Biochemist: The target is the Co2+/Mg2+ efflux protein ApaG from Bacteroidota: MTEKNKIYTAITEMISISVQPKYEAEESNPAIGKFIYSYQVTIENTGMNKVRLLSRHWYIVDSIQIRREVKGDGVIGKQPVLDPGSVFQYMSWCPLNSPIGKMYGNYTFERIEDKTTFEVTVPEFLLVSDFKLN

The starting minibinder is: MKTKRIRKEYKAGDNIEEAFEEWEKEFYKLAREYFKKYPERFYEDDPGGVLYLEKNAKGDFKLEIEIR

Co-folded model of the target and the binder:
């Protein structure tokens, strides 16, 4: 089963967000309910305006919990500026207490030229543990 | 809570894919050491750590790891 290679993509206001989640079996311990996932986010400015990533708002759904939220400035305080055609990519992790869950949310971006803000959708993506069926 | 941060800048022409792969390995190593040392952080809403890549139009790029 290769669900760990799936890429989820959404485009909002010419900003492309792609996410590739991965179950991290070597960092996990299912016997005690620890399921570690990583996710790689690729942000590309396909538009004509220079933009800045201001903040993030994540929703994390664990089958043991209904939902939790993560908010913060930028990506761990980093507010990258993306010129037209530029790319910002990052990788982080998300622990769950169950073998399946999901994440979704949005980023708030600023158009540098006029300081207006807009939200960019992060596509919902599944966090699925990779356990052997055989 | 100590923040660990490692960063390096690269020039256009450097192999971005190879560099990212090397940094990804280091990120997993640091993350493993972090959760072994601070297992209680597993359940916090803190994302735990980040590996960044920034690339400009000229192809210069920067890699950085930050673990909280």
């Amino acid at each position: 089963m290769t669900e760990k290679n799936k890429i989820y993509t959404a485009i909002t206001e010419m900003i492309s967000i792609s996410v590739q989640p991965k179950y991290e079996a070597e960092e996990s311990n299912p016997a005690i309910g620890k399921f570690i996932y990583s996710y790689q986010v690729t942000i590309e400015n396909t538009g004509m305006n220079k933009v800045r990533l201001l903040s993030r708002h994540w929703y994390i759904v664990d089958s043991i919990q209904i939902r939790r939220e993560v908010k913060g400035d930028g990506v761990i305080g980093k507010q990258p500026v993306l010129d037209p055609g530029s790319v910002f990519q990052y990788m982080s992790w998300c622990p769950l207490n169950s073998p399946i869950g999901k994440m979704y949310g949005n980023y708030t971006f600023e158009r540098i030229e006029d300081k207006t803000t807009f939200e960019v959708t992060v596509p919902e993506f599944l966090l699925v543990s990779d356990f052997k069926l055989n | 809570m100590k923040t660990k941060r490692i960063r390096k800048e690269y020039k256009a022409g450097d192999n971005i894919e190879e560099a990212f792969e090397e940094w990804e390995k280091e990120f997993y190593k640091l993350a493993r050491e972090y959760f072994k040392k601070y297992p209680e952080r597993f359940y916090e809403d803190d994302p735990g750590g980040v590996l960044y890549l920034e690339k400009n139009a000229k192809g210069d790029f920067k890699l950085e790891i930050e673990i909280r």

Structural biologist: Every structure and binding outcome here is computed, not measured.

Biochemist: The first trial is I67V, at a third-strand position with no steady target contact. Does the variant bind more tightly than the start?

Structural biologist: No, it is predicted to bind about as tightly. Valine makes no steady contact either, and the start remains the incumbent.

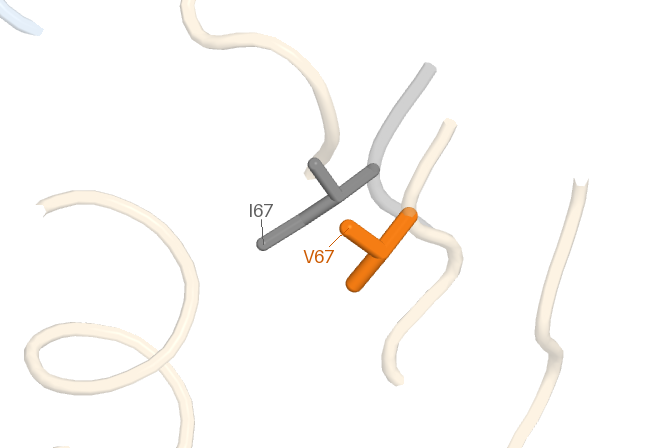
I67V, with no target residue near enough to draw; close-ups show old side chains in gray, new ones in orange and target residues in blue. Each close-up shows one of several predicted models, with close polar atoms joined by dashes; the description keeps to bonds found in a majority of the models.

Biochemist: In F20Y/F35K/P47E/Y52I, binder F20 touches target Q40, P47 touches target I76, and Y52 meets target K78 and F88; F35 has no steady partner. Would dropping this variant mean missing a better binder?

Structural biologist: Yes, keep it; predicted binding is far better, and it becomes the incumbent. Y20 hydrogen-bonds to target Q40, K35 forms a salt bridge with target E27, and I52 lies against target I76, K78 and F88. E47 has no steady contact. Better polar pairing and strand packing may both help, but no replacement is isolated.

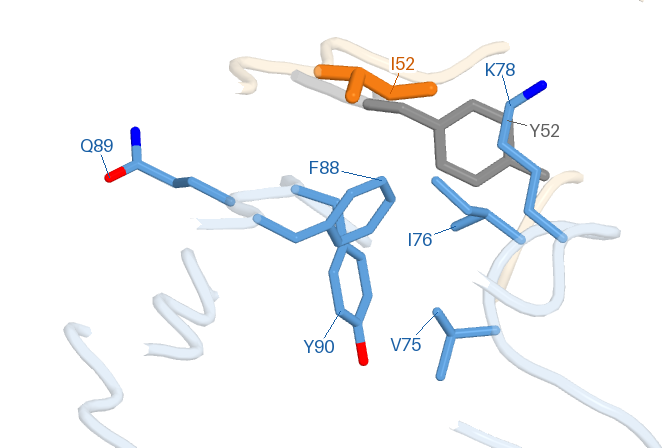
Y52I with target I76, K78 and F88.

Biochemist: Binder L51, in the second strand, pairs backbone to backbone with target M91. Were the binder to carry L51W, how would it fare?

Structural biologist: Likely far worse than the incumbent. Tryptophan keeps the pairing and leans on target M91, so the contacts don't readily explain the loss.

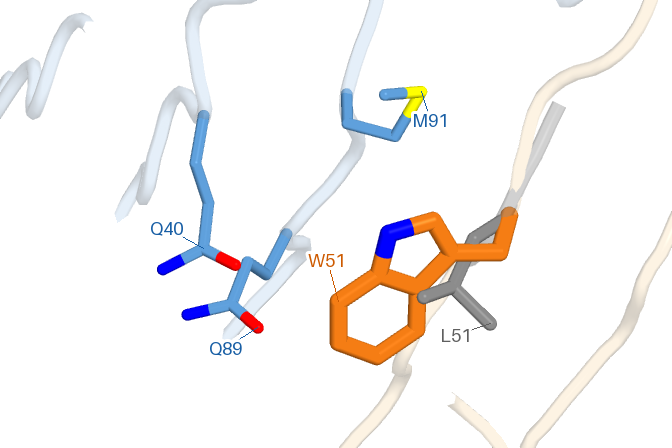
L51W with target Q40, Q89 and M91.

Biochemist: Evaluate L51A, at that same position opposite target M91.

Structural biologist: It probably underperforms the incumbent by a wide margin, although the backbone bond survives. With larger and smaller side chains both losing, I infer that leucine's shape fits here, perhaps supporting the binder's own fold.

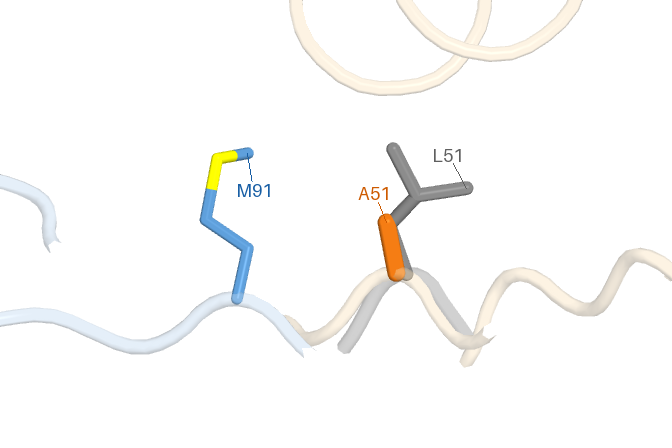
L51A with target M91.

Biochemist: Binder I52 touches target I76, K78 and F88, while L53 pairs with and rests against target Q89. Does I52Q/L53S bind more tightly?

Structural biologist: No, it is predicted to bind far less tightly. Q52 trades target I76 for Y90, and S53 exchanges packing against target Q89 for an extra hydrogen bond. This stretch seems to prefer nonpolar side chains, though either replacement could be responsible.

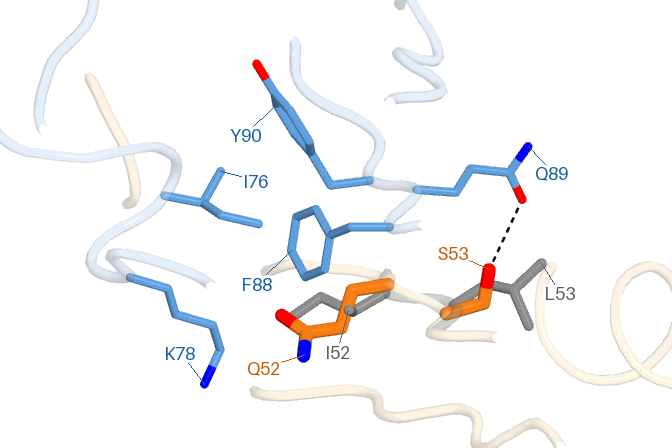
I52Q/L53S with target I76, F88, Q89 and Y90.

Biochemist: Binder Y20 hydrogen-bonds to target Q40, L53 pairs with target Q89, E64 grazes target K78, and R68 bonds to target I76's backbone. Would I miss a better binder by dropping Y20V/L53T/E64Y/R68Y?

Structural biologist: No, drop it; predicted binding declines sharply. The variant cannot be placed reliably on the target, so its contacts can't be interpreted.

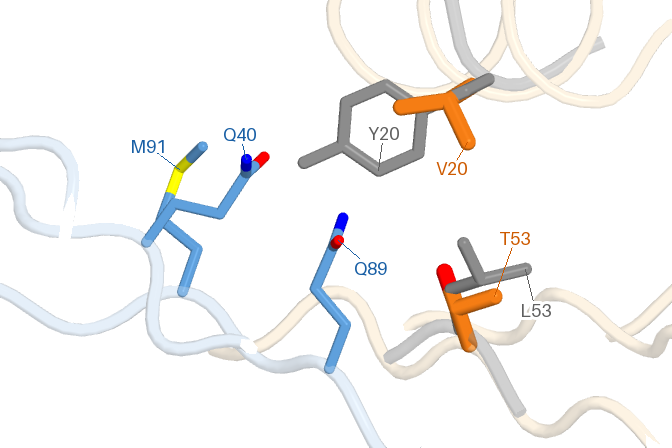
L53T/Y20V overlaid on the incumbent's pose, with target Q40, Q89 and M91.

Biochemist: Binder Y28, in the first helix, hydrogen-bonds to target E24 and touches target W93; E54 touches target F88. How would Y28L/E54Y fare?

Structural biologist: Likely worse than the incumbent. L28 keeps target W93 but loses target E24, while Y54 adds a bond to target V81's backbone. Losing the hydroxyl at 28 may matter, but that effect isn't isolated.

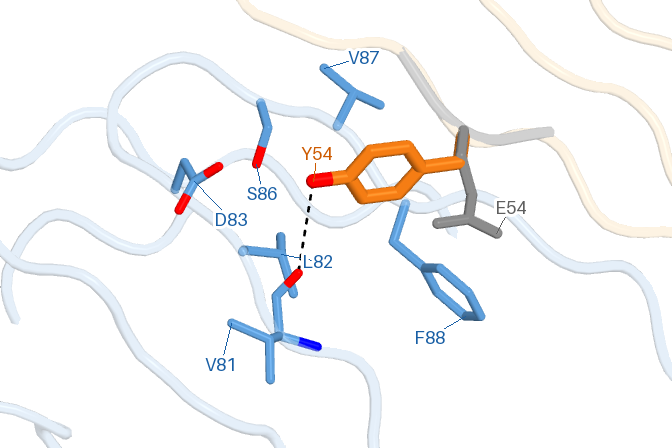
E54Y with target V81, S86 and F88.

Biochemist: Evaluate K55N/R68V. Binder K55 pairs with and lies against target V87, and the terminal R68 bonds to target I76's backbone.

Structural biologist: It probably falls far short of the incumbent. N55 keeps the pairing but swaps packing for a hydrogen bond, and V68 only grazes target I76. The shorter side chains may cover the target less well.

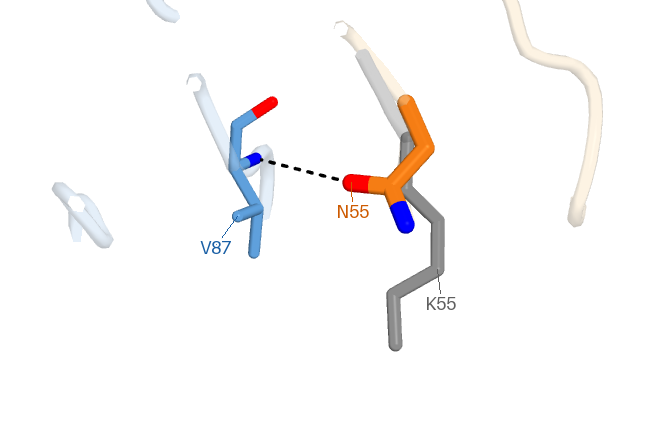
K55N with target V87.

Biochemist: Binder R32 forms salt bridges with target E26 and E27, A57 touches target G85, R68 bonds to target I76, and E44 has no steady partner. Does R32E/E44V/A57N/R68M bind more tightly?

Structural biologist: No, less tightly, by prediction. N57 gains a bond to target P84's backbone, but M68 loses contact and E32 sits near the like charge of target E27. Repulsion from that acidic patch plausibly contributes.

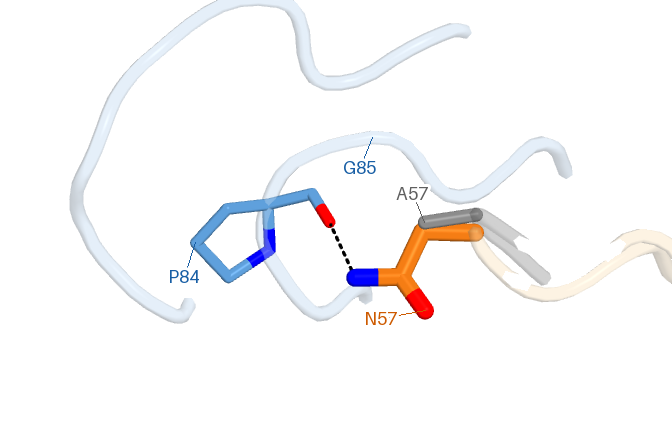
A57N with target P84 and G85.

Biochemist: Binder Y28 contacts target E24 and W93, D46 and V50 touch target I76, and E44 remains free. Would skipping Y28L/E44K/D46P/V50Q cost me a better binder?

Structural biologist: No, predicted binding is about the same, so the incumbent stays. P46 reaches target I60 and C94, and Q50 adds target Y90, while L28 loses contact. Gains and losses may cancel.

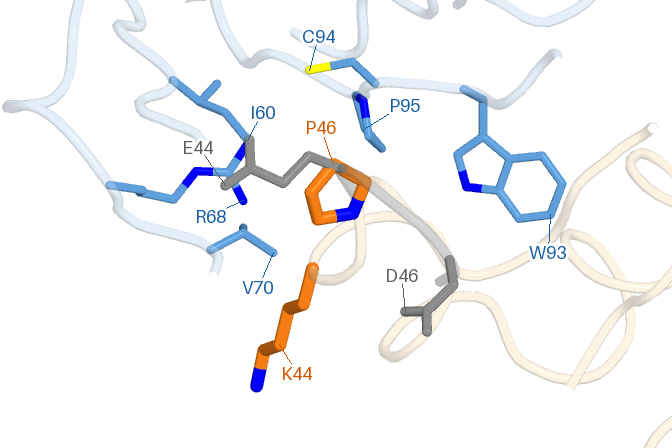
D46P/E44K with target I60, R68 and C94.

Biochemist: Binder I52 and L53 lie along target F88 and Q89, A57 touches target G85, and E44 has no steady contact. How would E44D/I52F/L53P/A57S fare?

Structural biologist: Likely far worse, and no dependable bound arrangement emerges. Proline lacks the amide hydrogen used in strand pairing, making L53P my suspect, though the other replacements aren't cleared.

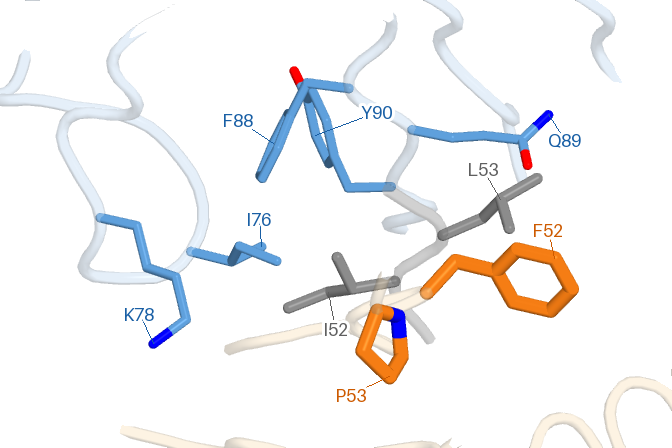
I52F/L53P with target K78, F88 and Q89.

Biochemist: Evaluate A31M, at a first-helix alanine that makes no steady target contact in the incumbent.

Structural biologist: It probably outperforms the incumbent, and takes its place. M31 rests against target W93. The longer, flexible side chain presumably fills space beside the aromatic ring that alanine leaves open.

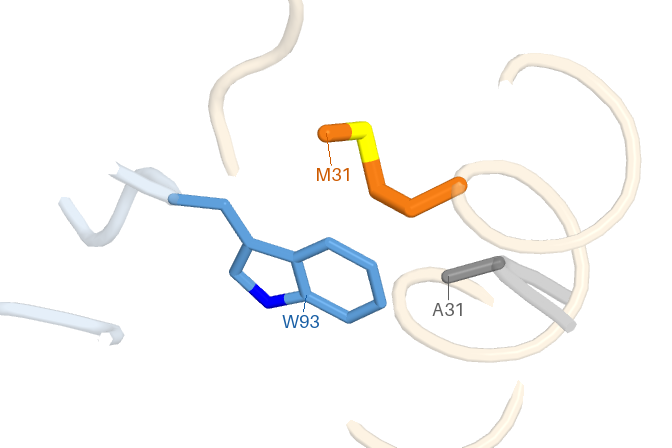
A31M with target W93.

Biochemist: Binder Y43, in the second helix, touches target K34, I36 and P95. Loop residue D46 touches target I60 and V70 and forms a salt bridge with target R68. Does Y43K/D46L bind more tightly?

Structural biologist: Yes, it is predicted to, making it the new incumbent. K43 only brushes the target, while L46 nestles among target W58, I60, V70 and C94. That hydrophobic pocket probably suits leucine better than a carboxylate, although the replacements aren't tested separately.

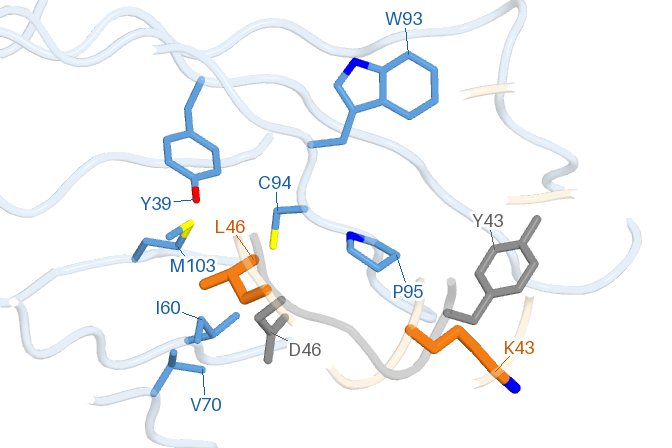
D46L/Y43K with target I60, V70, C94 and P95.

Biochemist: Binder I52 now touches target K78 and F88, and binder R68 rests on target I76. Would dropping I52T/R68Y mean missing a better binder?

Structural biologist: No, drop it; modelled binding declines. Y68 still touches target I76, but T52 keeps only target F88. Threonine may be too small or polar to cover the target lysine's hydrocarbon stem.

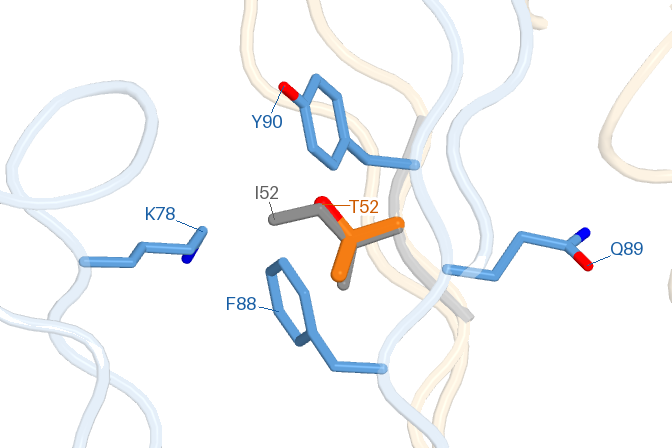
I52T with target K78 and F88.

Biochemist: Binder F42 contacts target I36, W93 and P95, L46 occupies the pocket, and L53 and K55 pair with target Q89 and V87. How would F42I/L46M/L53I/K55F fare?

Structural biologist: Likely far worse than the incumbent. Strand pairing holds and M46 additionally reaches target Y39 and M103, but I42 merely skims target P95. Losing the aromatic ring's packing is a plausible cause, though not an isolated one.

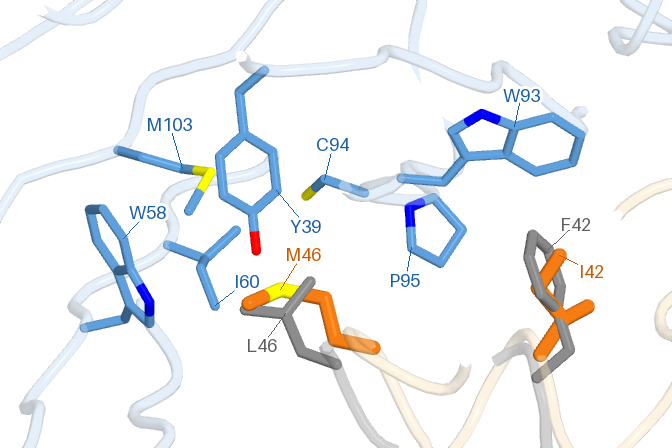
L46M/F42I with target Y39, W58, W93, P95 and M103.

Biochemist: Evaluate E24F/R32Y/L53Q/E64Q. Binder E24 and L53 touch target M91 and Q89, respectively, while R32 and E64 form salt bridges with target E27 and K78.

Structural biologist: It probably underperforms the incumbent badly. F24 still meets target M91, but both salt bridges vanish and Q53 retains only its backbone bond. Lost charge pairing and lost packing may add up.

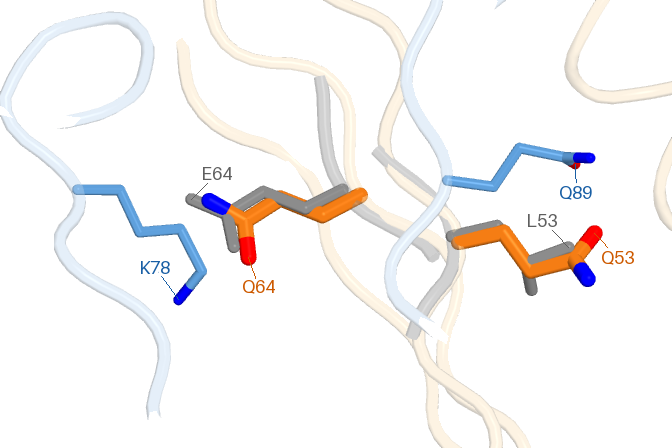
L53Q/E64Q with target K78 and Q89.

Biochemist: Binder E66, in the third strand, touches target I76 and forms a salt bridge with target K78. Does E66F bind more tightly?

Structural biologist: No, it is expected to bind about as tightly, and the incumbent stays. F66 keeps target I76, while binder E54 picks up a bridge to target K78, which may compensate.

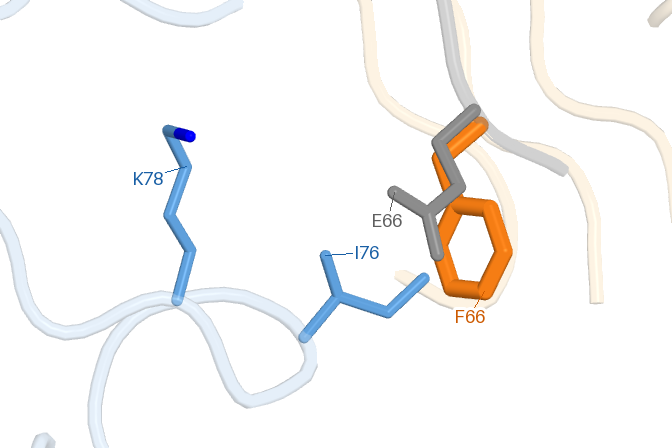
E66F with target I76 and K78.

Biochemist: Binder K35, in the first helix, hydrogen-bonds to target E27's backbone. Would I miss a better binder by dropping K35E?

Structural biologist: No, predicted binding is about the same, so it isn't carried forward. E35 forms a salt bridge with target K34 instead. With acidic and basic neighbours on the target, either charge apparently finds a partner.

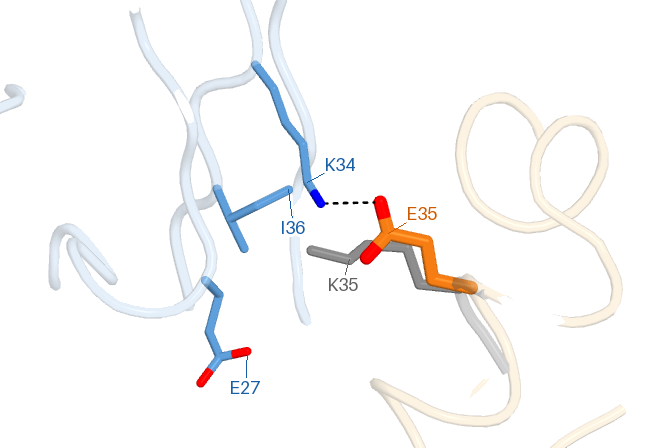
K35E with target E27, K34 and I36.

Biochemist: Which design comes out best overall?

Structural biologist: The one carrying F20Y/A31M/F35K/Y43K/D46L/P47E/Y52I, which has a confidently modelled interface and is predicted to bind far better than the start: MKTKRIRKEYKAGDNIEEAYEEWEKEFYKLMREYKKKYPERFKEDLEGGVLILEKNAKGDFKLEIEIR

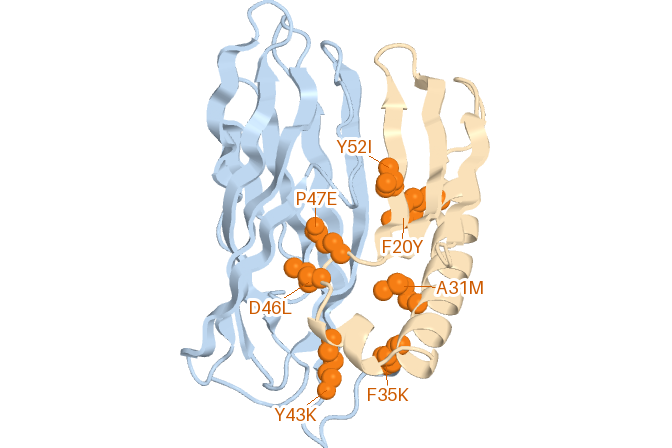
The final complex, with the target in pale blue, the binder in pale orange and side chains that differ from the start as orange spheres.

Biochemist: What does this target want from a binder?

Structural biologist: The predictions favor a strand whose positions 51, 53 and 55 pair with the backbone of target M91, Q89 and V87, with leucine at 51 and 53 and isoleucine at 52. Around it, they favor methionine at 31 against target W93, phenylalanine at 42 against target I36, W93 and P95, and leucine at 46 in the hydrophobic pocket.

Polar contacts complete the modelled interface: binder Y20 with target Q40, R32 with target E27, E47 with target Y39, R56, W58 and Y90, and acidic side chains near target K78. Binder positions 35, 66 and 67 tolerate the single replacements tried.

The predictions argue against a much larger or smaller residue at 51. Less certainly, since those replacements come in groups, they also disfavor polar residues at 52 or 53, proline in the pairing strand, an acid at 32, and losing the ring at 42.